Interviewer: What surface of the target, the bacterial transcription elongation factor GreAB from Bacteroidota, does the binder cover? These are the two starting sequences.
Target: MKPVISNSDYTTLKSLIVNCPQHLKTKEIGQLMDELNKAEVVTDKKLGNDVIKINSLFEAEDMSSKKKWKLMLTLPGEANLKEQKISVFSPLGVALIGFKKGMTIQWALPGGMKKIRIVDVVNE
Starting binder: GEEEEEDDPEEAERYYERFIFLYNVAGNDPEAIREMRRILRILRRRSRRAWRILLRMFNERYGPQ

Modelled complex:
Amino acid sequence: MKPVISNSDYTTLKSLIVNCPQHLKTKEIGQLMDELNKAEVVTDKKLGNDVIKINSLFEAEDMSSKKKWKLMLTLPGEANLKEQKISVFSPLGVALIGFKKGMTIQWALPGGMKKIRIVDVVNE
Amino acid sequence: GEEEEEDDPEEAERYYERFIFLYNVAGNDPEAIREMRRILRILRRRSRRAWRILLRMFNERYGPQ
């Protein structure tokens, strides 16, 4: 399954990755580049209002613990975990960008399979 | 009280889950990384099994090359 990314977010993310100093590039930044290369890129008007994008407010549920979080996906310089703002370059940010309400994203961790469900997305 | 360190498996589980969340949101955020280290110190005393799992994850991402 591939993410659906707006043209403006695609341009922004590519620029941020290209301009990221090499010593600050993480595995997650490389994964985001790979995801962008596979992404369906659409105009801003064609992106559904239920798709997570830069500056989305969303609610996510950890399917194993049933814990829910309300988070905002932000640019790296705007991240502030005390304000529930996570970077698009974070592992969770990379996993969720371009996916929509109702989708479940999963990956393997040493403690077991981790599944996160996108419960709600609010875009302005 | 006197149960907090050895007889509170629910607290150890809460720390484990807090760590997993931070692991997935931290990136290079130094405050989040510092909190993960704090959780590792706590779990070393409270759940050696959880501590070993999380330490391996932490070192794979943030440990020496």

Designer: It covers a greasy patch with charges around it. On the target, strand residues W69, L71, W107, L109 and I116 form the nonpolar floor, and K67 and K114 add positive charge. Loop residues L81, K82, P91 and P110 and helix residues L24 and E28 lie around it. The binder is a 65-residue minibinder with three helices. Both the complexes and the outcomes here are computed from models; nothing is measured, so real binding remains unknown.

Interviewer: Trial 1 is A32P, in the binder's helix 2. How does it fare?

Designer: Predicted binding is improved, and P32 joins the reference. The starting complex has no dependable modelled pose, so A32's old contacts can't be read. In the new model, P32 rests against target L81. A plausible reason is that proline offers more nonpolar surface than alanine to a greasy neighbor.

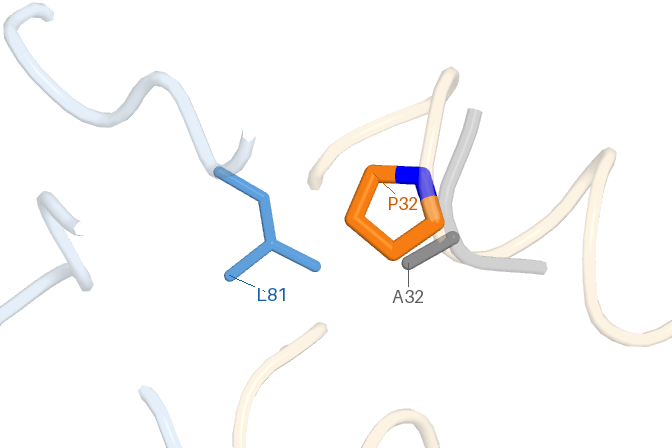
A32P, with the old side chain in gray, the new one in orange and target residue L81 in blue. These views use one predicted model apiece and draw its polar contacts as dashes; the discussion ignores those that don't recur across predictions.

Interviewer: Trial 2 is R56S, in binder helix 3. What does losing that arginine do?

Designer: The mutation ranks lower than the reference, which stays as it is. R56 has no lasting contact with the target beforehand, and the serine model gives no reliable pose to compare. The contacts therefore don't explain the drop.

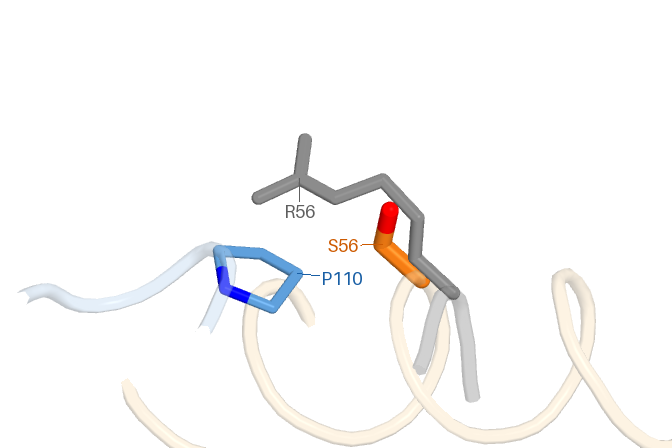
R56S in binder helix 3, with target residue P110.

Interviewer: Trial 3 is R18Y, in binder helix 1. Does an aromatic ring suit that spot?

Designer: It is predicted to bind more weakly, so R18 remains. The arginine makes only a slight contact with target L81, and the tyrosine's placement is uncertain. With so little contact to lose, the cause stays open.

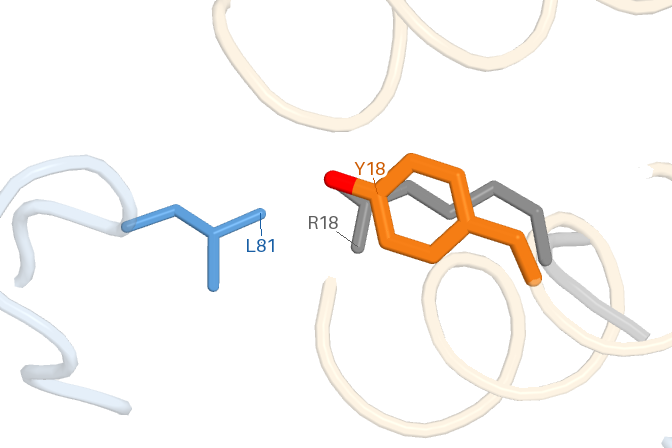
R18Y in binder helix 1, with target residue L81.

Interviewer: Trial 4 is F21K, also in helix 1. What happens when the ring becomes a charged chain?

Designer: The predicted effect is negative, and the reference keeps F21. That phenylalanine lies against target W69, L71 and L81, all nonpolar. The lysine model has no trustworthy pose, but a positive charge is probably a poor match for such greasy surroundings.

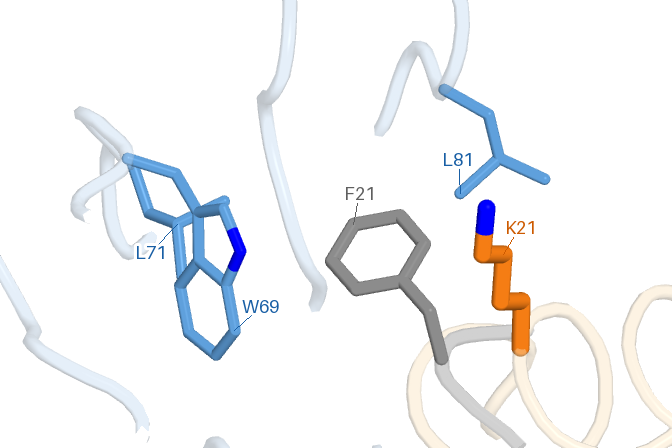
F21K in binder helix 1, with target residues W69, L71 and L81.

Interviewer: Trial 5 is V25F, one helical turn further along. Is there room for a larger side chain?

Designer: Apparently not: it scores far below the reference, and V25 stays. The valine nestles against target L81, I86 and L92. Phenylalanine is nonpolar too, so bulk is the likelier problem, though its modelled pose is too uncertain to show a clash.

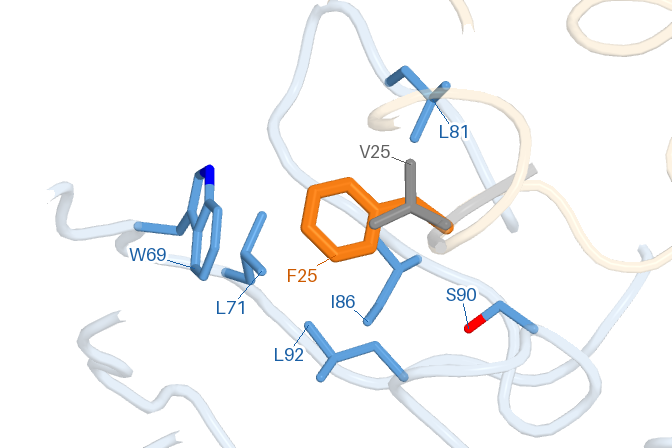
V25F in binder helix 1, with target residues W69, L71, L81, I86, S90 and L92.

Interviewer: Trial 6 is N24M, next door in helix 1. How does methionine compare with asparagine?

Designer: Predicted binding is greatly improved, and M24 enters the reference. N24 touches target W107, and its backbone hydrogen-bonds with the backbone of target L92. That bond survives the mutation, while the methionine side chain reaches W69, W107, K114 and I116. The gain probably comes from a longer, nonpolar side chain covering more of the greasy floor.

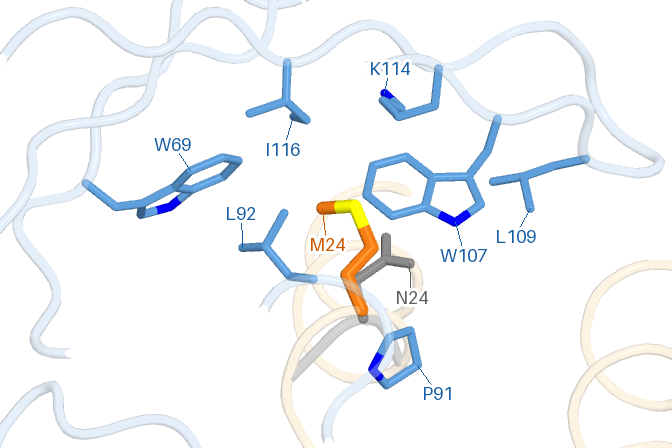
N24M in binder helix 1, with target residues W69, P91, L92, W107, L109, K114 and I116.

Interviewer: Trial 7 pairs M24N in helix 1 with P32G in helix 2. What does the pair do?

Designer: The pair ranks far lower, so M24 and P32 both stay. N24 keeps the backbone bond to target L92 and gains a hydrogen bond to W107, but loses W69, K114 and I116. G32 has only a faint contact with L81, and binder F21 loses its own contact there. Trial 6 isolates position 24 and points to a large cost from M24N, probably through lost nonpolar contact; the share due to P32G is unresolved.

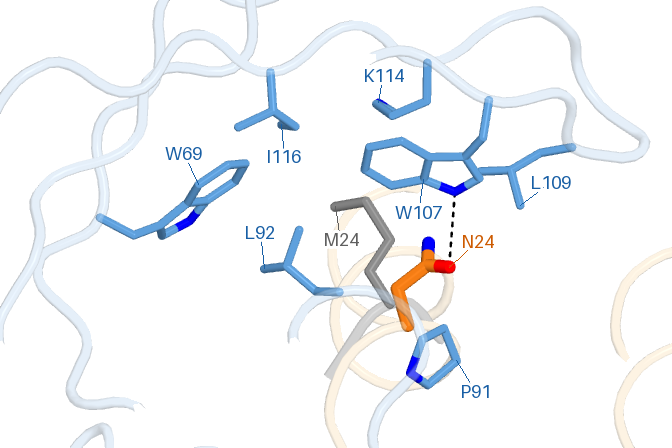
M24N in binder helix 1, with target residues W69, P91, L92, W107, L109, K114 and I116.

Interviewer: Trial 8 is A12S, near the start of helix 1. Does a small polar group matter there?

Designer: Predicted binding is unchanged, and the reference keeps A12. Neither side chain has a lasting contact with the target. A small change away from the interface would be expected to do little.

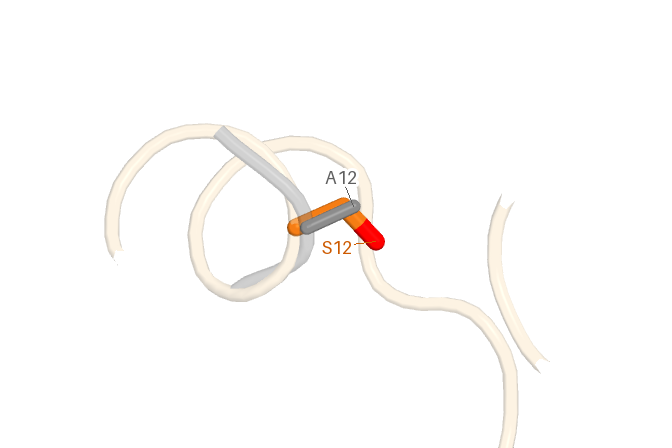
A12S in binder helix 1, with no target residue close enough to draw.

Interviewer: Trial 9 is E31G, in helix 2. What if that acidic side chain goes?

Designer: It ranks level with the reference, which retains E31. The glutamate forms a salt bridge with target K82, and glycine has no lasting contact. On this background, the prediction seems not to depend on that charge pair, even though the charges match.

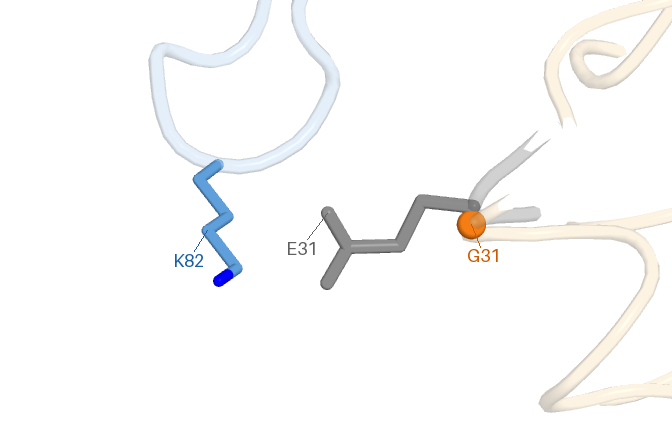
E31G in binder helix 2, with target residue K82.

Interviewer: Trial 10 combines E17Q and F21R, both in helix 1. How do they do together?

Designer: Together they are predicted to bind more weakly, and neither is kept. E17 sits lightly by target S65 and K67; Q17 only brushes K114. F21 loses L71 and L81, while R21 stays against W69 and hydrogen-bonds to the backbone of K68. Binder Y23 and M24 pick up contact with P91, and M24 also with L92, yet the ranking still falls. A charged side chain probably suits the greasy site less well, but the pair doesn't separate the two effects.

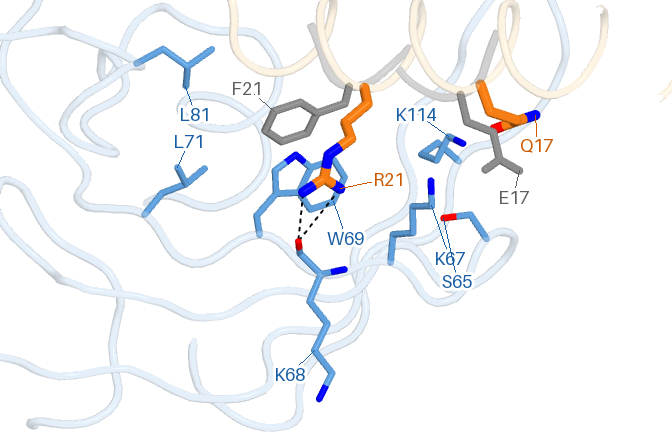
E17Q and F21R in binder helix 1, with target residues S65, K67, K68, W69, L71, L81 and K114.

Interviewer: Trial 11 joins F21V in helix 1 to G27M in the loop after it. Does a smaller nonpolar residue at 21 work in this pairing?

Designer: The pair scores far below the reference, so F21 and G27 stay. F21 covers target W69, L71 and L81, while G27 lightly meets S90 and P91. The new pose is unreliable. Valine's smaller size may leave the greasy site underfilled, but G27M could share the blame.

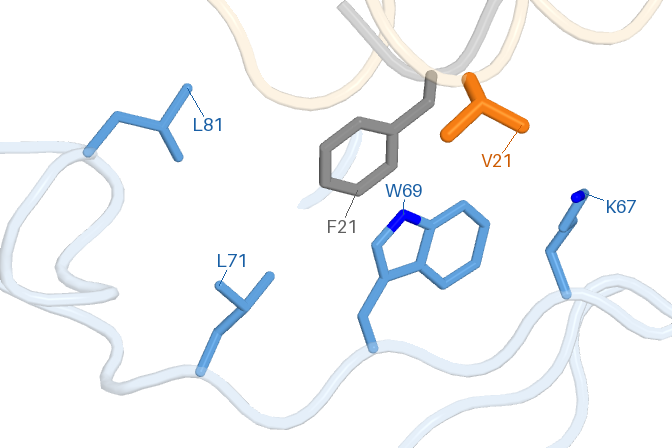
F21V in binder helix 1, with target residues K67, W69, L71 and L81.

Interviewer: Trial 12 brings P30Q in helix 2 and R61Q in helix 3. What do two glutamines do?

Designer: This pair ranks far higher and becomes the reference. Position 30 has no lasting target contact before or after. R61 has a salt bridge with target E28 and touches P91; Q61 has a hydrogen bond to E28 instead. Binder N28 gains contact with target L24, while V25 loses L92. Charge alone would favor arginine beside E28, so the contacts don't account for the gain, and the pair leaves credit undivided.

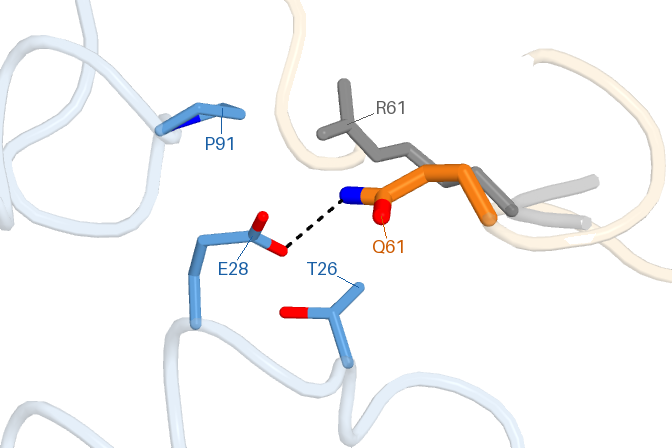
R61Q in binder helix 3, with target residues T26, E28 and P91.

Interviewer: Trial 13 is Q61R, alone on that reference. What does it show?

Designer: Predicted binding is sharply reduced, so Q61 stays. R61 restores the salt bridge with target E28, and V25 regains L92, but N28 loses L24. This isolates position 61: glutamine is strongly favored there while Q30 is present. Why it beats the better charge match isn't clear from the contacts, and P30Q's own share remains unknown.

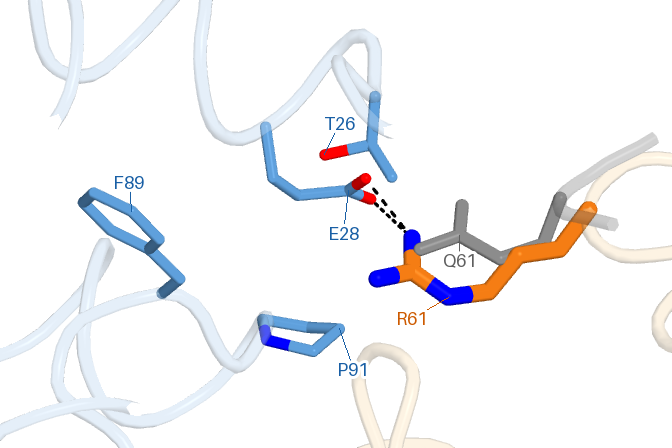
Q61R in binder helix 3, with target residues T26, E28, F89 and P91.

Interviewer: Trial 14 tries E17Q with F21T, both in helix 1. What is the result?

Designer: The predicted effect is strongly negative, and the reference holds. E17 gives up a salt bridge with target K67, and Q17 only grazes K114. F21 leaves W69 and L81; T21 barely reaches K67 and W69. M24 also trades W69 for L92, and binder E60 gains a salt bridge with target K27. Threonine is smaller and more polar than phenylalanine, a likely handicap here, though E17Q may contribute.

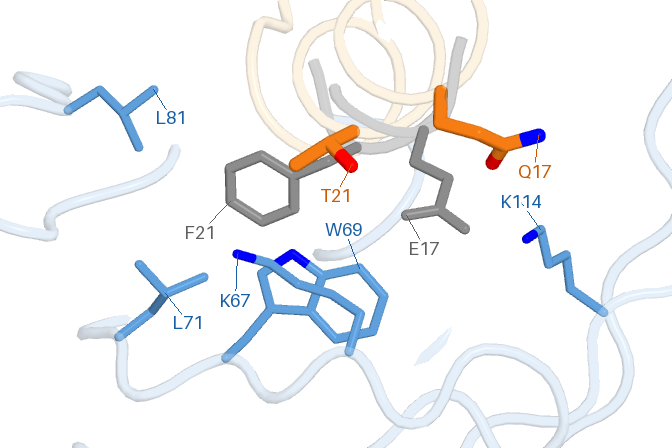
E17Q and F21T in binder helix 1, with target residues K67, W69, L71, L81 and K114.

Interviewer: Trial 15 couples F21L in helix 1 with E31Y in helix 2. Is leucine a closer substitute?

Designer: The combination is predicted to bind much more weakly, so F21 and E31 remain. L21 keeps target W69 but loses L81. Y31 still touches K82, without the salt bridge, and V25 gains L92. Leucine lacks the aromatic ring and may cover less of the patch, but the two mutations can't be told apart.

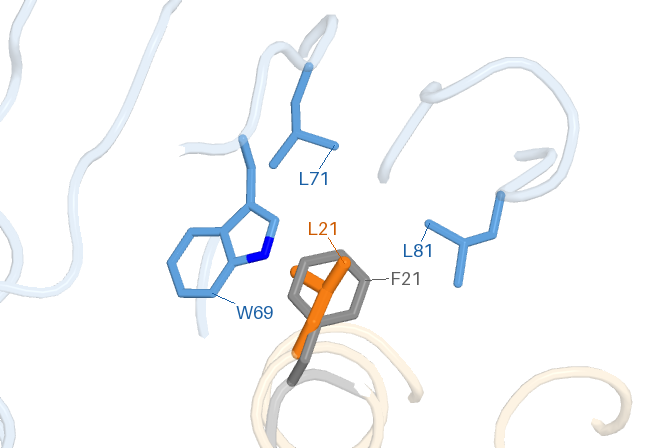
F21L in binder helix 1, with target residues W69, L71 and L81.

Interviewer: Trial 16 is Y23M, in helix 1. Does methionine help here too?

Designer: No, it ranks below the reference, and Y23 stays. The tyrosine lightly touches target E28, P91 and L109; methionine lightly touches P91 and W107. Losing the aromatic ring may matter, but such slight contacts give only weak support for that.

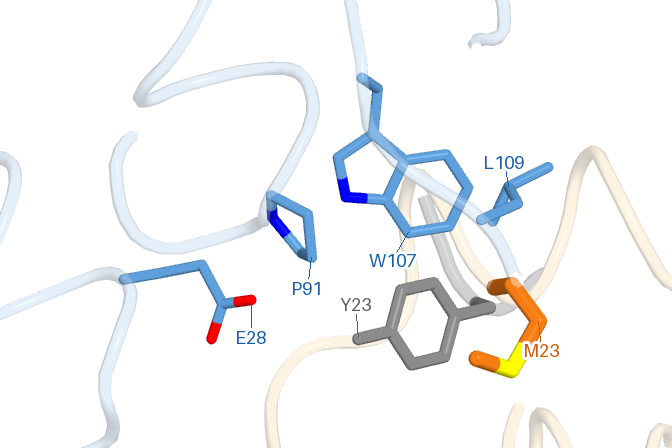
Y23M in binder helix 1, with target residues E28, P91, W107 and L109.

Interviewer: Which design stands at the top?

Designer: The one from trial 12, carrying N24M, P30Q, A32P and R61Q. It ranks far above the start, and its modelled interface is confident.
Best design: GEEEEEDDPEEAERYYERFIFLYMVAGNDQEPIREMRRILRILRRRSRRAWRILLRMFNEQYGPQ

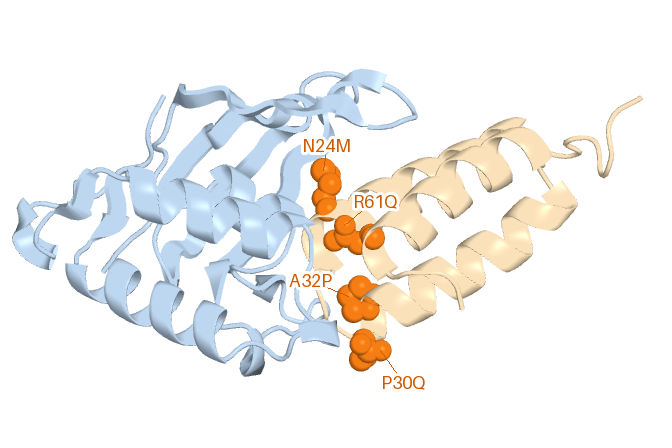
The whole final complex, with the target in pale blue, the binder in pale orange and the side chains that differ from the start as orange spheres.

Interviewer: So what does this target want from a binder?

Designer: The predictions favor a nonpolar helix 1 face against the target's greasy patch. Position 21 wants phenylalanine: lysine alone ranks lower, and arginine, valine, threonine and leucine all do so in pairs. Position 24 wants a long, nonpolar methionine over W69, W107, K114 and I116. Position 25 favors compact valine over phenylalanine, and position 23 favors tyrosine over methionine.

At position 32, proline beside L81 ranks above alanine; glycine is tested only in a losing pair. Position 61 favors glutamine near E28, for reasons the contacts leave open. E17 and E31 pair with K67 and K82, but E31G alone changes nothing on an earlier reference, and E17Q is never tested alone. Avoid charge or lost bulk at 21, extra bulk at 25, and the assumption that a salt bridge always improves the prediction.